# Nanobody variants against a Brevibacillus lipoyl-binding domain-containing protein

Target sequence: MPIAVKVPKLGSSVKSGVLVRWLKEVGSFVAEGEAIAEIETEKITLDVEAPATGMIMIHYVSEEEIFSLDAVIALIEAV

Starting nanobody: QVQLVESGGGLVQAGGSLRLSCAASGRTDLIAVTGWFRQAPGKERESVAAIRRFGDRTHYADSVKGRFTISRDNSKNTVYLQMNSLKPEDTAVYYCAAAHRFSGTGPEAYDYWGQGTQVTVSS

This is the structural model for those sequences.
Amino acid sequence: MPIAVKVPKLGSSVKSGVLVRWLKEVGSFVAEGEAIAEIETEKITLDVEAPATGMIMIHYVSEEEIFSLDAVIALIEAV
Amino acid sequence: QVQLVESGGGLVQAGGSLRLSCAASGRTDLIAVTGWFRQAPGKERESVAAIRRFGDRTHYADSVKGRFTISRDNSKNTVYLQMNSLKPEDTAVYYCAAAHRFSGTGPEAYDYWGQGTQVTVSS
């Protein structure tokens, strides 16, 4: 079952972030709650956690790329 | 989609200081990194400094380390280059550039460019 990975909502004034690095590569098996990406925003730096246990299928955002915080950034095939 | 306008260039004596500004307008939400480049007559355009849109990460060319400081004010969509202890070899046209993604330090890594501002350092 494919599950979209999104940055948690950070309030209405924070709209963009930069993906600093992927902590898990495409093809990695991850547990729910495991950190998979590091994001910087105007206000804070945070880790994005896997929303489900499964395999990371795709990264939609490249490292060092600016992106909208509304975007899906990865896809996980959940077990 | 992004316009960049440099200002603050001019003529200064060796040992002097200048502060350059790069004001961004348009789709400034597309900027992940802003850099300064320079080009002297008969030379290739070279990287001077760069700063990420968020966080503390910066880069400087070896020739300017300790003399130049890059900074930003995101509320004004403006990036600055403070140039201290200027030397005649710093004479060049200075360009502001921006990119969607930091992918390297060379000019090929940048998507948007300003028109340039002249800096002349006399001895």
């Amino acid at each position: 079952m494919p599950i979209a990975v999104k940055v948690p909502k950070l309030g209405s004034s924070v709209k963009s972030g930069v993906l600093v690095r992927w902590l898990k590569e495409v093809g990695s098996f991850v547990a729910e709650g495991e950190a998979i990406a590091e994001i910087e925003t105007e206000k804070i730096t945070l880790d994005v956690e896997a929303p489900a246990t499964g395999m990371i299928m795709i990264h939609y955002v490249s490292e060092e790329e600016i992106f909208s915080l509304d975007a899906v950034i990865a896809l996980i095939e959940a077990v | 989609q992004v316009q960049l306008v440099e200002s603050g260039g001019g003529l200064v004596q060796a040992g002097g200081s200048l502060r350059l500004s790069c004001a961004a307008s348009g789709r400034t939400d597309l900027i992940a990194v802003t850099g300064w480049f320079r080009q002297a007559p008969g030379k290739e355009r070279e990287s001077v400094a760069a700063i990420r849109r968020f966080g503390d990460r910066t880069h400087y060319a070896d020739s300017v380390k300790g003399r130049f400081t890059i900074s930003r004010d995101n509320s004004k969509n403006t990036v600055y280059l403070q140039m201290n202890s200027l030397k005649p070899e710093d004479t060049a046209v200075y360009y502001c550039a921006a990119a969607h993604r930091f992918s390297g330090t060379g000019p090929e890594a940048y998507d948007y460019w300003g028109q340039g501002t002249q800096v002349t350092v006399s001895s």

The site comprised target strand residues Ser16, Gly17, Val18, Val20, Glu40, Glu64, Glu65 and Ile66, and loop residues Thr41, Glu42, Ser62 and Glu63. Numbering is sequential along each chain, not by an antibody scheme. All structures and outcomes were computed, and none was tested experimentally.

Each variant was compared with the template, the best design up to that point, initially the starting nanobody.

## 1. Arg52Gly

As a result of Arg52Gly, much predicted affinity was lost. In CDR2, Arg52 had formed a salt bridge with target Glu64. Glycine cannot supply that charge pairing, and no reliable complex was obtained.

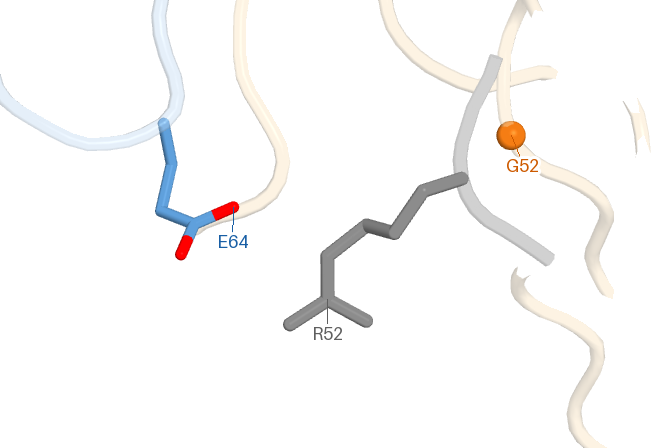
Arg52Gly near target Glu64, with the old side chain gray, the new one orange and target residues blue. Dashes in these pictures mark polar contacts in a single prediction; only those that persist from model to model count as bonds in the text.

## 2. Phe54Asn

The Phe54Asn variant was expected to bind far more weakly than the template. The CDR2 phenylalanine had rested against target Ser16, Gly17, Val18, Glu40, Thr41 and Glu42. Small, polar asparagine probably could not cover this patch, and the binding mode became uncertain.

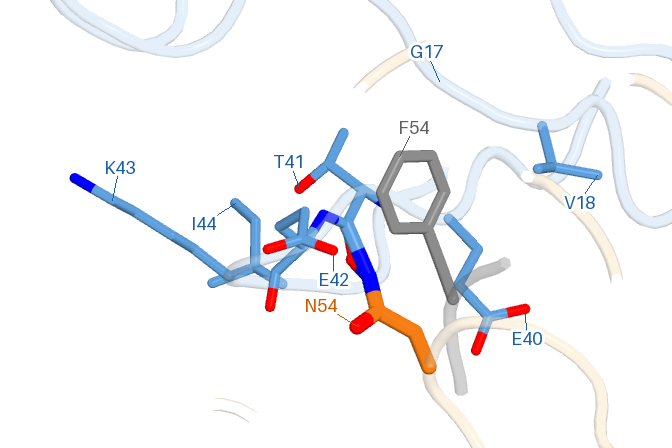
Phe54Asn with target Gly17, Val18 and Glu40 through Ile44.

## 3. Ala32Glu

Ala32Glu was expected to lower affinity sharply. Ala32 in CDR1 had lain against target Ile66, and the variant could not be placed reliably. A larger, charged side chain probably suited neither that nonpolar contact nor the acidic surroundings.

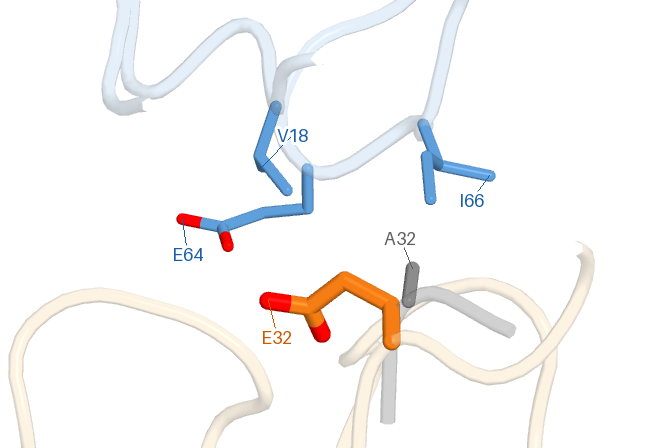
Ala32Glu with target Val18, Glu64 and Ile66.

## 4. Leu30Ser

Leu30Ser brought a large loss of predicted affinity and left no dependable complex. Leu30 in CDR1 had only grazed target Ile66, too little to explain the loss, although it may have supported the loop's shape.

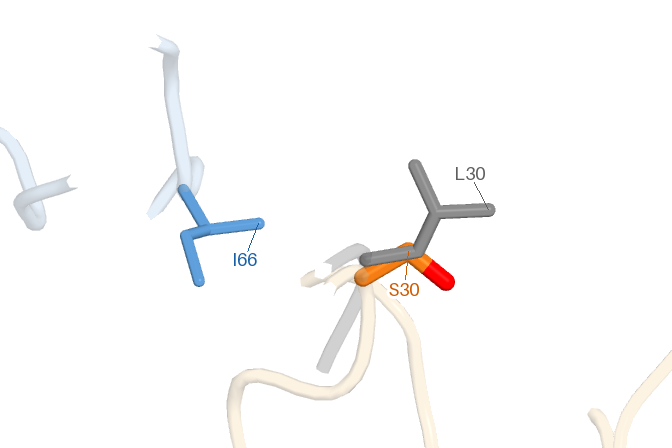
Leu30Ser beside target Ile66.

## 5. Arg101Tyr

For Arg101Tyr, modelled binding was far weaker than the template's. Arg101 in CDR3 had lain along target Ser62, Glu64 and Glu65 and hydrogen-bonded to the backbone of target Glu63. No convincing arrangement emerged with tyrosine, which lacks arginine's flexible reach and positive charge.

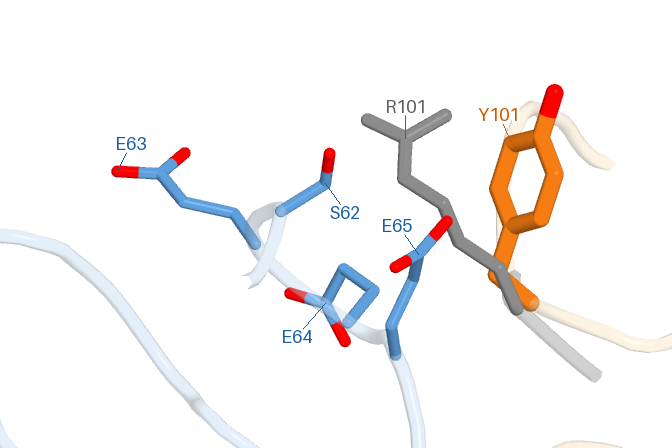
Arg101Tyr with target Ser62 through Glu65.

## 6. Phe54Arg

Phe54Arg was predicted to reduce affinity greatly, and its orientation on the target was unresolved. Although the patch beneath binder Phe54 included target Glu40 and Glu42, a positive charge apparently could not replace the aromatic ring.

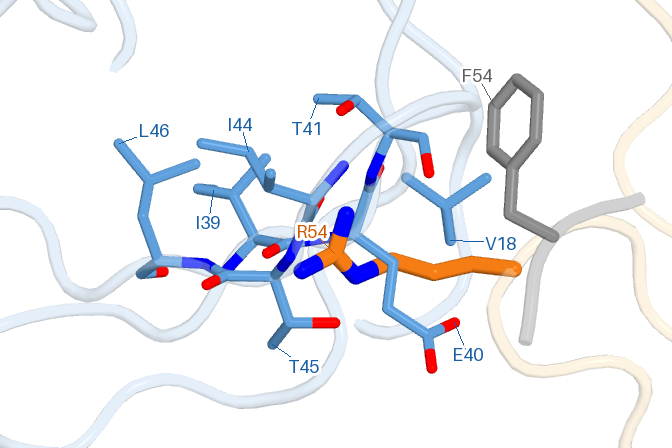
Phe54Arg overlaid on the earlier design's pose, with target Val18, Ile39 through Thr41 and Ile44 through Leu46.

## 7. Asp29Pro

With Asp29Pro, predicted affinity fell steeply and no reliable complex remained. Asp29 in CDR1 had made only marginal contact with target Ser16 and Ile66. Those contacts did not explain the result, but proline may have distorted the loop backbone.

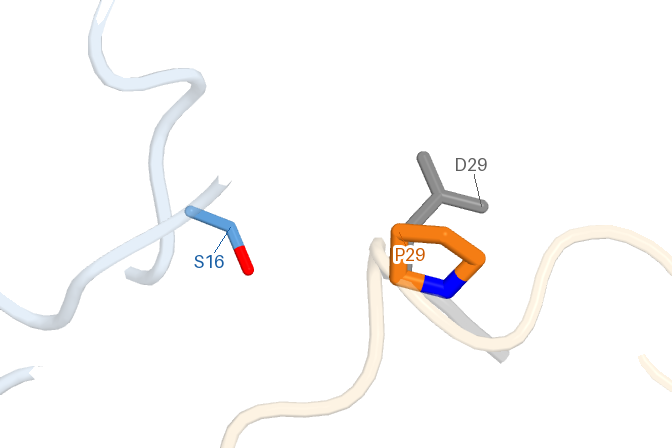
Asp29Pro near target Ser16.

## 8. Arg53Val

The Arg53Val variant was expected to bind far more strongly than the template. Arg53 in CDR2 had skimmed target Ile66; valine lightly touched both target Val18 and Ile66, while framework Asn74 stopped packing against target Glu42. These small changes did not account for the gain, though a compact, nonpolar residue plausibly suited its hydrophobic neighbors better. This variant became the template.

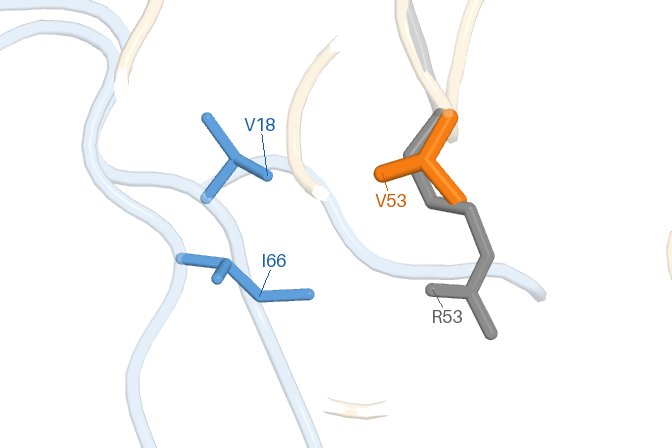
Arg53Val with target Val18 and Ile66.

## 9. His100Tyr

His100Tyr was expected to lower affinity. In the new template, His100 of CDR3 hydrogen-bonded to target Glu65 and lay against it and target Ile66. Tyrosine kept the Glu65 packing and a backbone-to-backbone hydrogen bond with Ile66, but lost the Glu65 hydrogen bond and Ile66 packing. The smaller imidazole apparently fitted better.

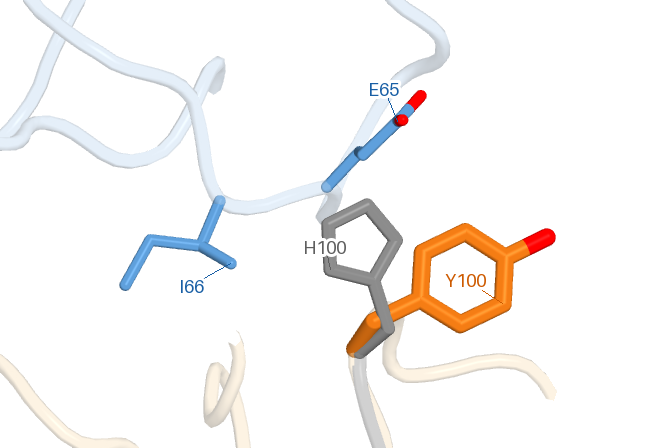
His100Tyr with target Glu65 and Ile66.

## 10. Gly55Leu

As a result of Gly55Leu, predicted affinity dropped markedly. Gly55 in CDR2 had just reached target Glu40, and the variant had no well-defined placement. The loop may have needed glycine's small size or backbone freedom.

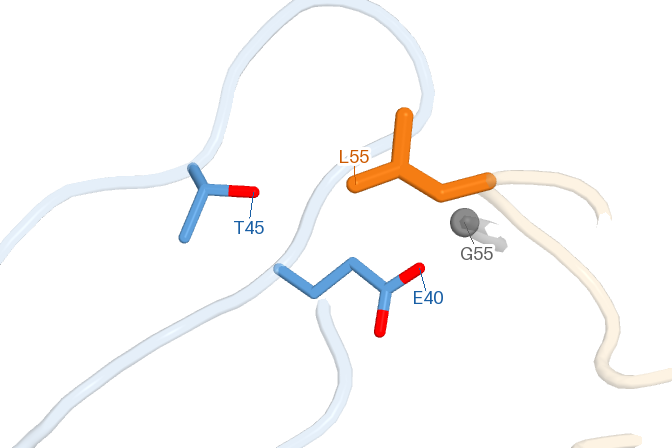
Gly55Leu with target Glu40 and Thr45.

## 11. Phe54Gln

For Phe54Gln, expected binding was much weaker than the template's, with no trustworthy complex. Though longer than asparagine, glutamine likewise offered a polar amide where a flat ring had covered target Gly17 and Val18.

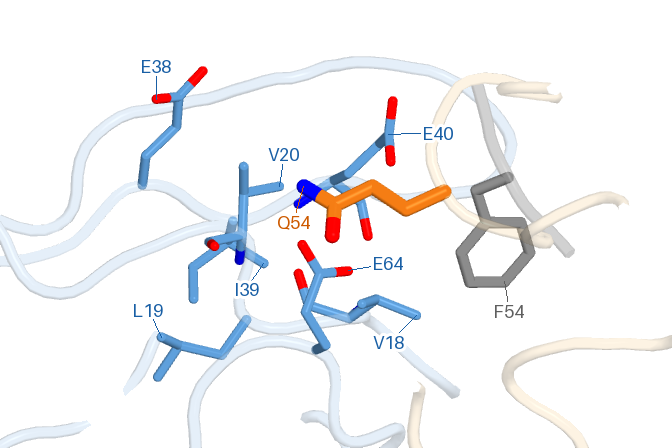
Phe54Gln overlaid on the earlier design's pose, with target Val18 through Val20, Glu38 through Glu40 and Glu64.

## 12. Gly55Met

Gly55Met was predicted to lower affinity substantially. Methionine turned glycine's faint contact with target Glu40 into packing and a backbone hydrogen bond, but binder Phe102 no longer packed against target Glu64. A side chain here may have shifted the nanobody, trading local contacts for a poorer overall fit.

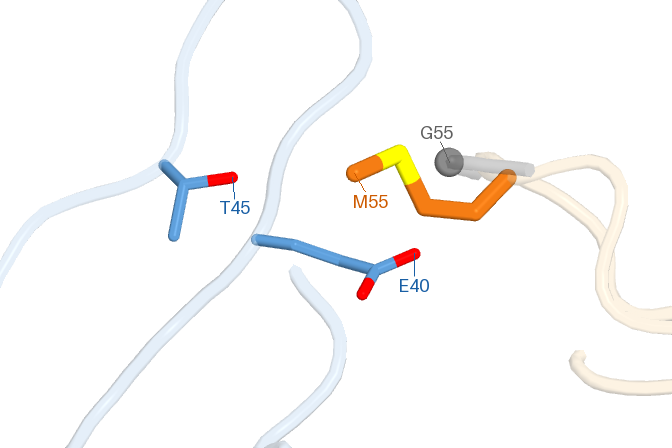
Gly55Met with target Glu40 and Thr45.

## 13. Phe102Asn

Phe102Asn resulted in a loss of predicted affinity. At this CDR3 position, asparagine preserved the backbone-to-backbone hydrogen bond with target Glu64 but not the ring's packing against it. Binder Arg57 also lost its salt bridge to that glutamate, suggesting that the ring helped organize the surrounding contacts.

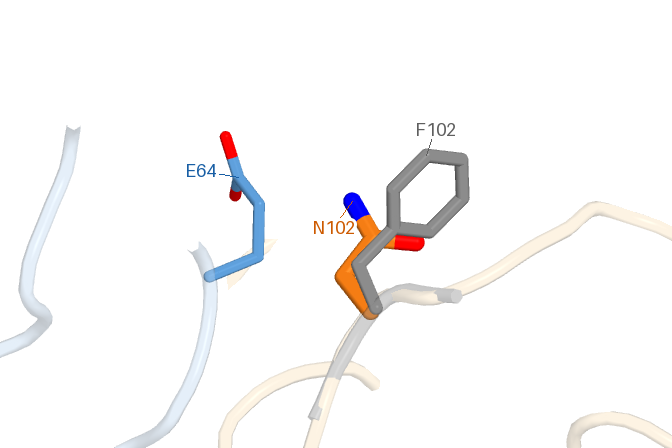
Phe102Asn beside target Glu64.

## 14. Gly55Tyr

The Gly55Tyr variant was expected to bind far less well than the template and could not be positioned with confidence. As with leucine and methionine, added bulk near target Glu40 or reduced loop flexibility was a plausible cause.

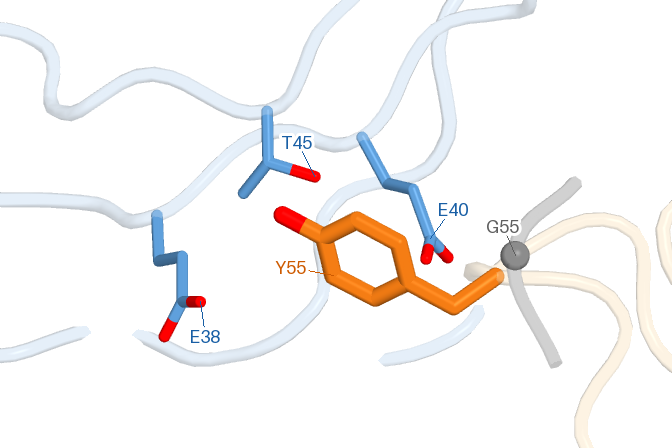
Gly55Tyr overlaid on the earlier design's pose, with target Glu38, Glu40 and Thr45.

## 15. Phe54Lys

Phe54Lys was expected to weaken binding severely, and no credible arrangement was found. Like arginine, lysine put a flexible, charged chain in place of the ring, probably covering the surface around target Val18 poorly.

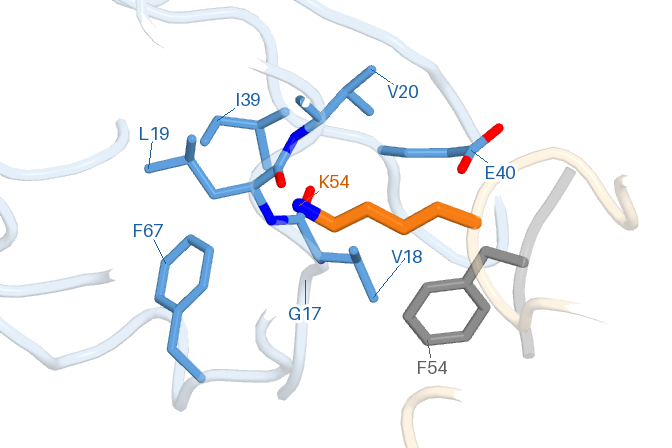
Phe54Lys overlaid on the earlier design's pose, with target Gly17 through Val20, Ile39, Glu40 and Phe67.

## 16. Arg101Ser

With Arg101Ser, much of the computed affinity was lost. Serine retained contact with target Glu65 but not with Ser62, Glu63 or Glu64. Binder His100 and Phe102 also lost their packing against target Glu65 and Glu64, respectively. Together with the tyrosine result, this suggested that arginine's length and charge anchored CDR3 along the acidic stretch.

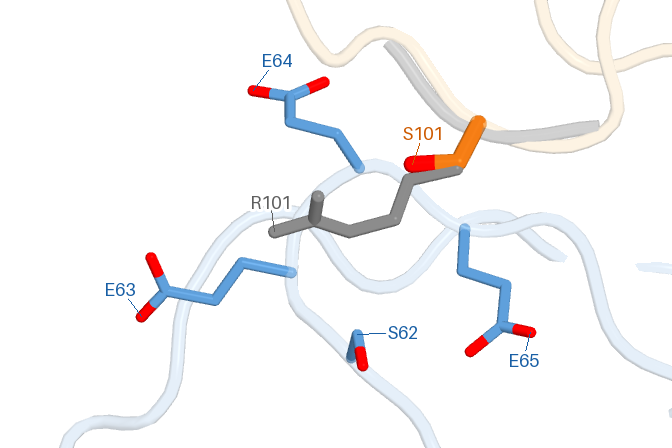
Arg101Ser with target Ser62 through Glu65.

## 17. Phe54Ile

For Phe54Ile, predicted binding fell far below the template's, and the complex was poorly defined. Isoleucine is nonpolar but branched, so hydrophobicity alone appeared insufficient. All the replacements tested here lacked the broad, flat face that phenylalanine presented to target Gly17 and its neighbors.

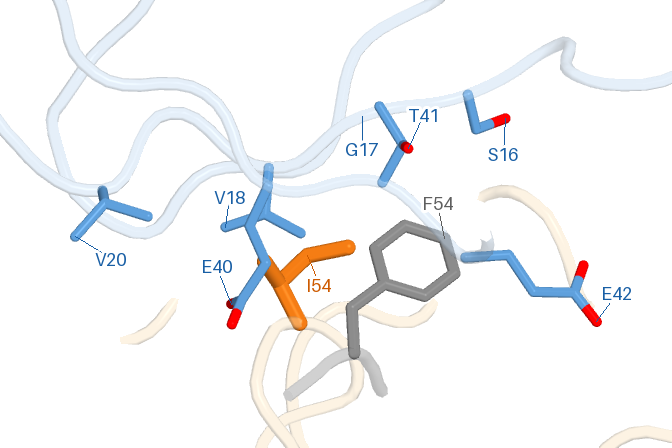
Phe54Ile overlaid on the earlier design's pose, with target Ser16 through Val18, Val20 and Glu40 through Glu42.

## 18. Phe102Trp

Phe102Trp was expected to raise affinity. Tryptophan kept both the backbone hydrogen bond and the packing with target Glu64, while the salt bridge to target Glu40 passed from binder Arg57 to Arg52. The larger ring may have covered the glutamate more fully, consistent with the weaker prediction for asparagine. This variant became the template.

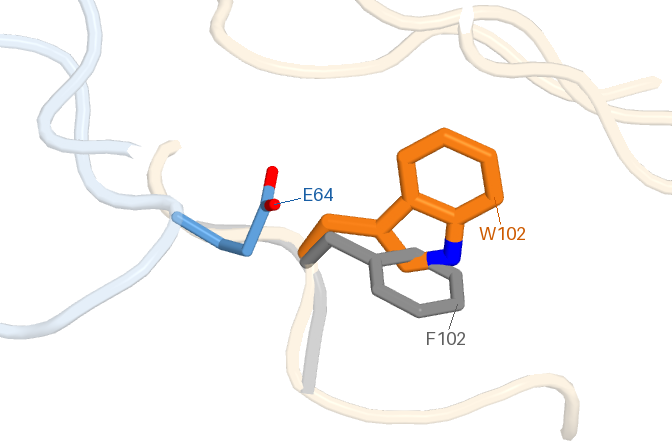
Phe102Trp beside target Glu64.

## 19. Leu30Pro

As a result of Leu30Pro, predicted affinity declined. Proline made fuller contact with target Ile66 than leucine had, so contacts did not explain the decline. Taken with the larger loss for serine, this suggested a role for leucine in shaping CDR1.

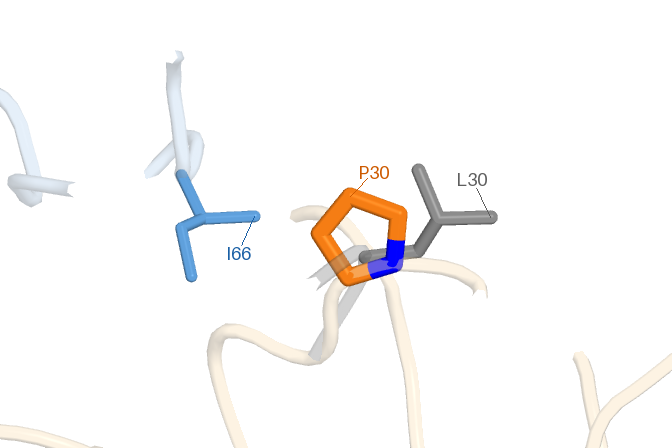
Leu30Pro beside target Ile66.

## Final design and requirements of the site

The best design was Arg53Val/Phe102Trp. Its interface was modelled with confidence, and its predicted binding was far stronger than the starting nanobody's.

Final sequence: QVQLVESGGGLVQAGGSLRLSCAASGRTDLIAVTGWFRQAPGKERESVAAIRVFGDRTHYADSVKGRFTISRDNSKNTVYLQMNSLKPEDTAVYYCAAAHRWSGTGPEAYDYWGQGTQVTVSS

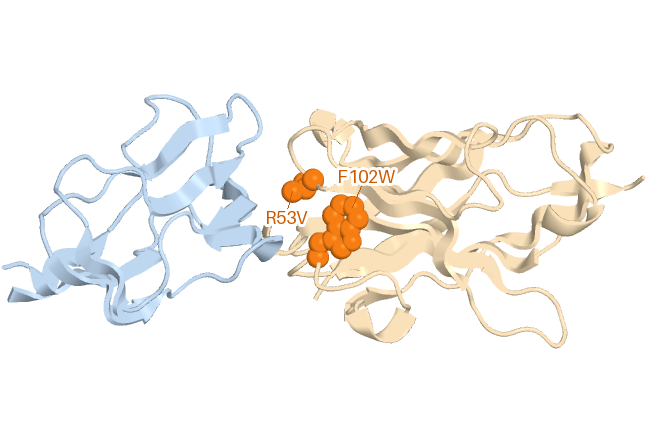
The final complex, with the target pale blue, the binder pale orange and side chains differing from the start as orange spheres.

The predictions favored a binder that met this acidic site with well-placed arginines and aromatic rings. In CDR2, Phe54 covered target Ser16 through Val18 and Glu40 through Glu42. Binder Arg52 formed salt bridges with target Glu40 and Glu64, and Arg57, which was not mutated, paired with Glu64. Positive charge did not help everywhere, since valine was preferred to arginine at binder position 53, beside target Val18 and Ile66.

In CDR3, the models favored His100 for hydrogen bonding to target Glu65, Arg101 along target Ser62 through Glu65, and a large aromatic residue at 102, with tryptophan the best tested. Backbone hydrogen bonds from binder positions 100 and 102 secured this loop to target Ile66 and Glu64.

The predictions disfavored nonaromatic replacements for binder Phe54, loss of Arg52 or Arg101, bulk at Gly55, glutamate in place of Ala32, proline at 29, and serine or proline at 30. Added local contact, as with Gly55Met and Leu30Pro, did not by itself improve predicted binding.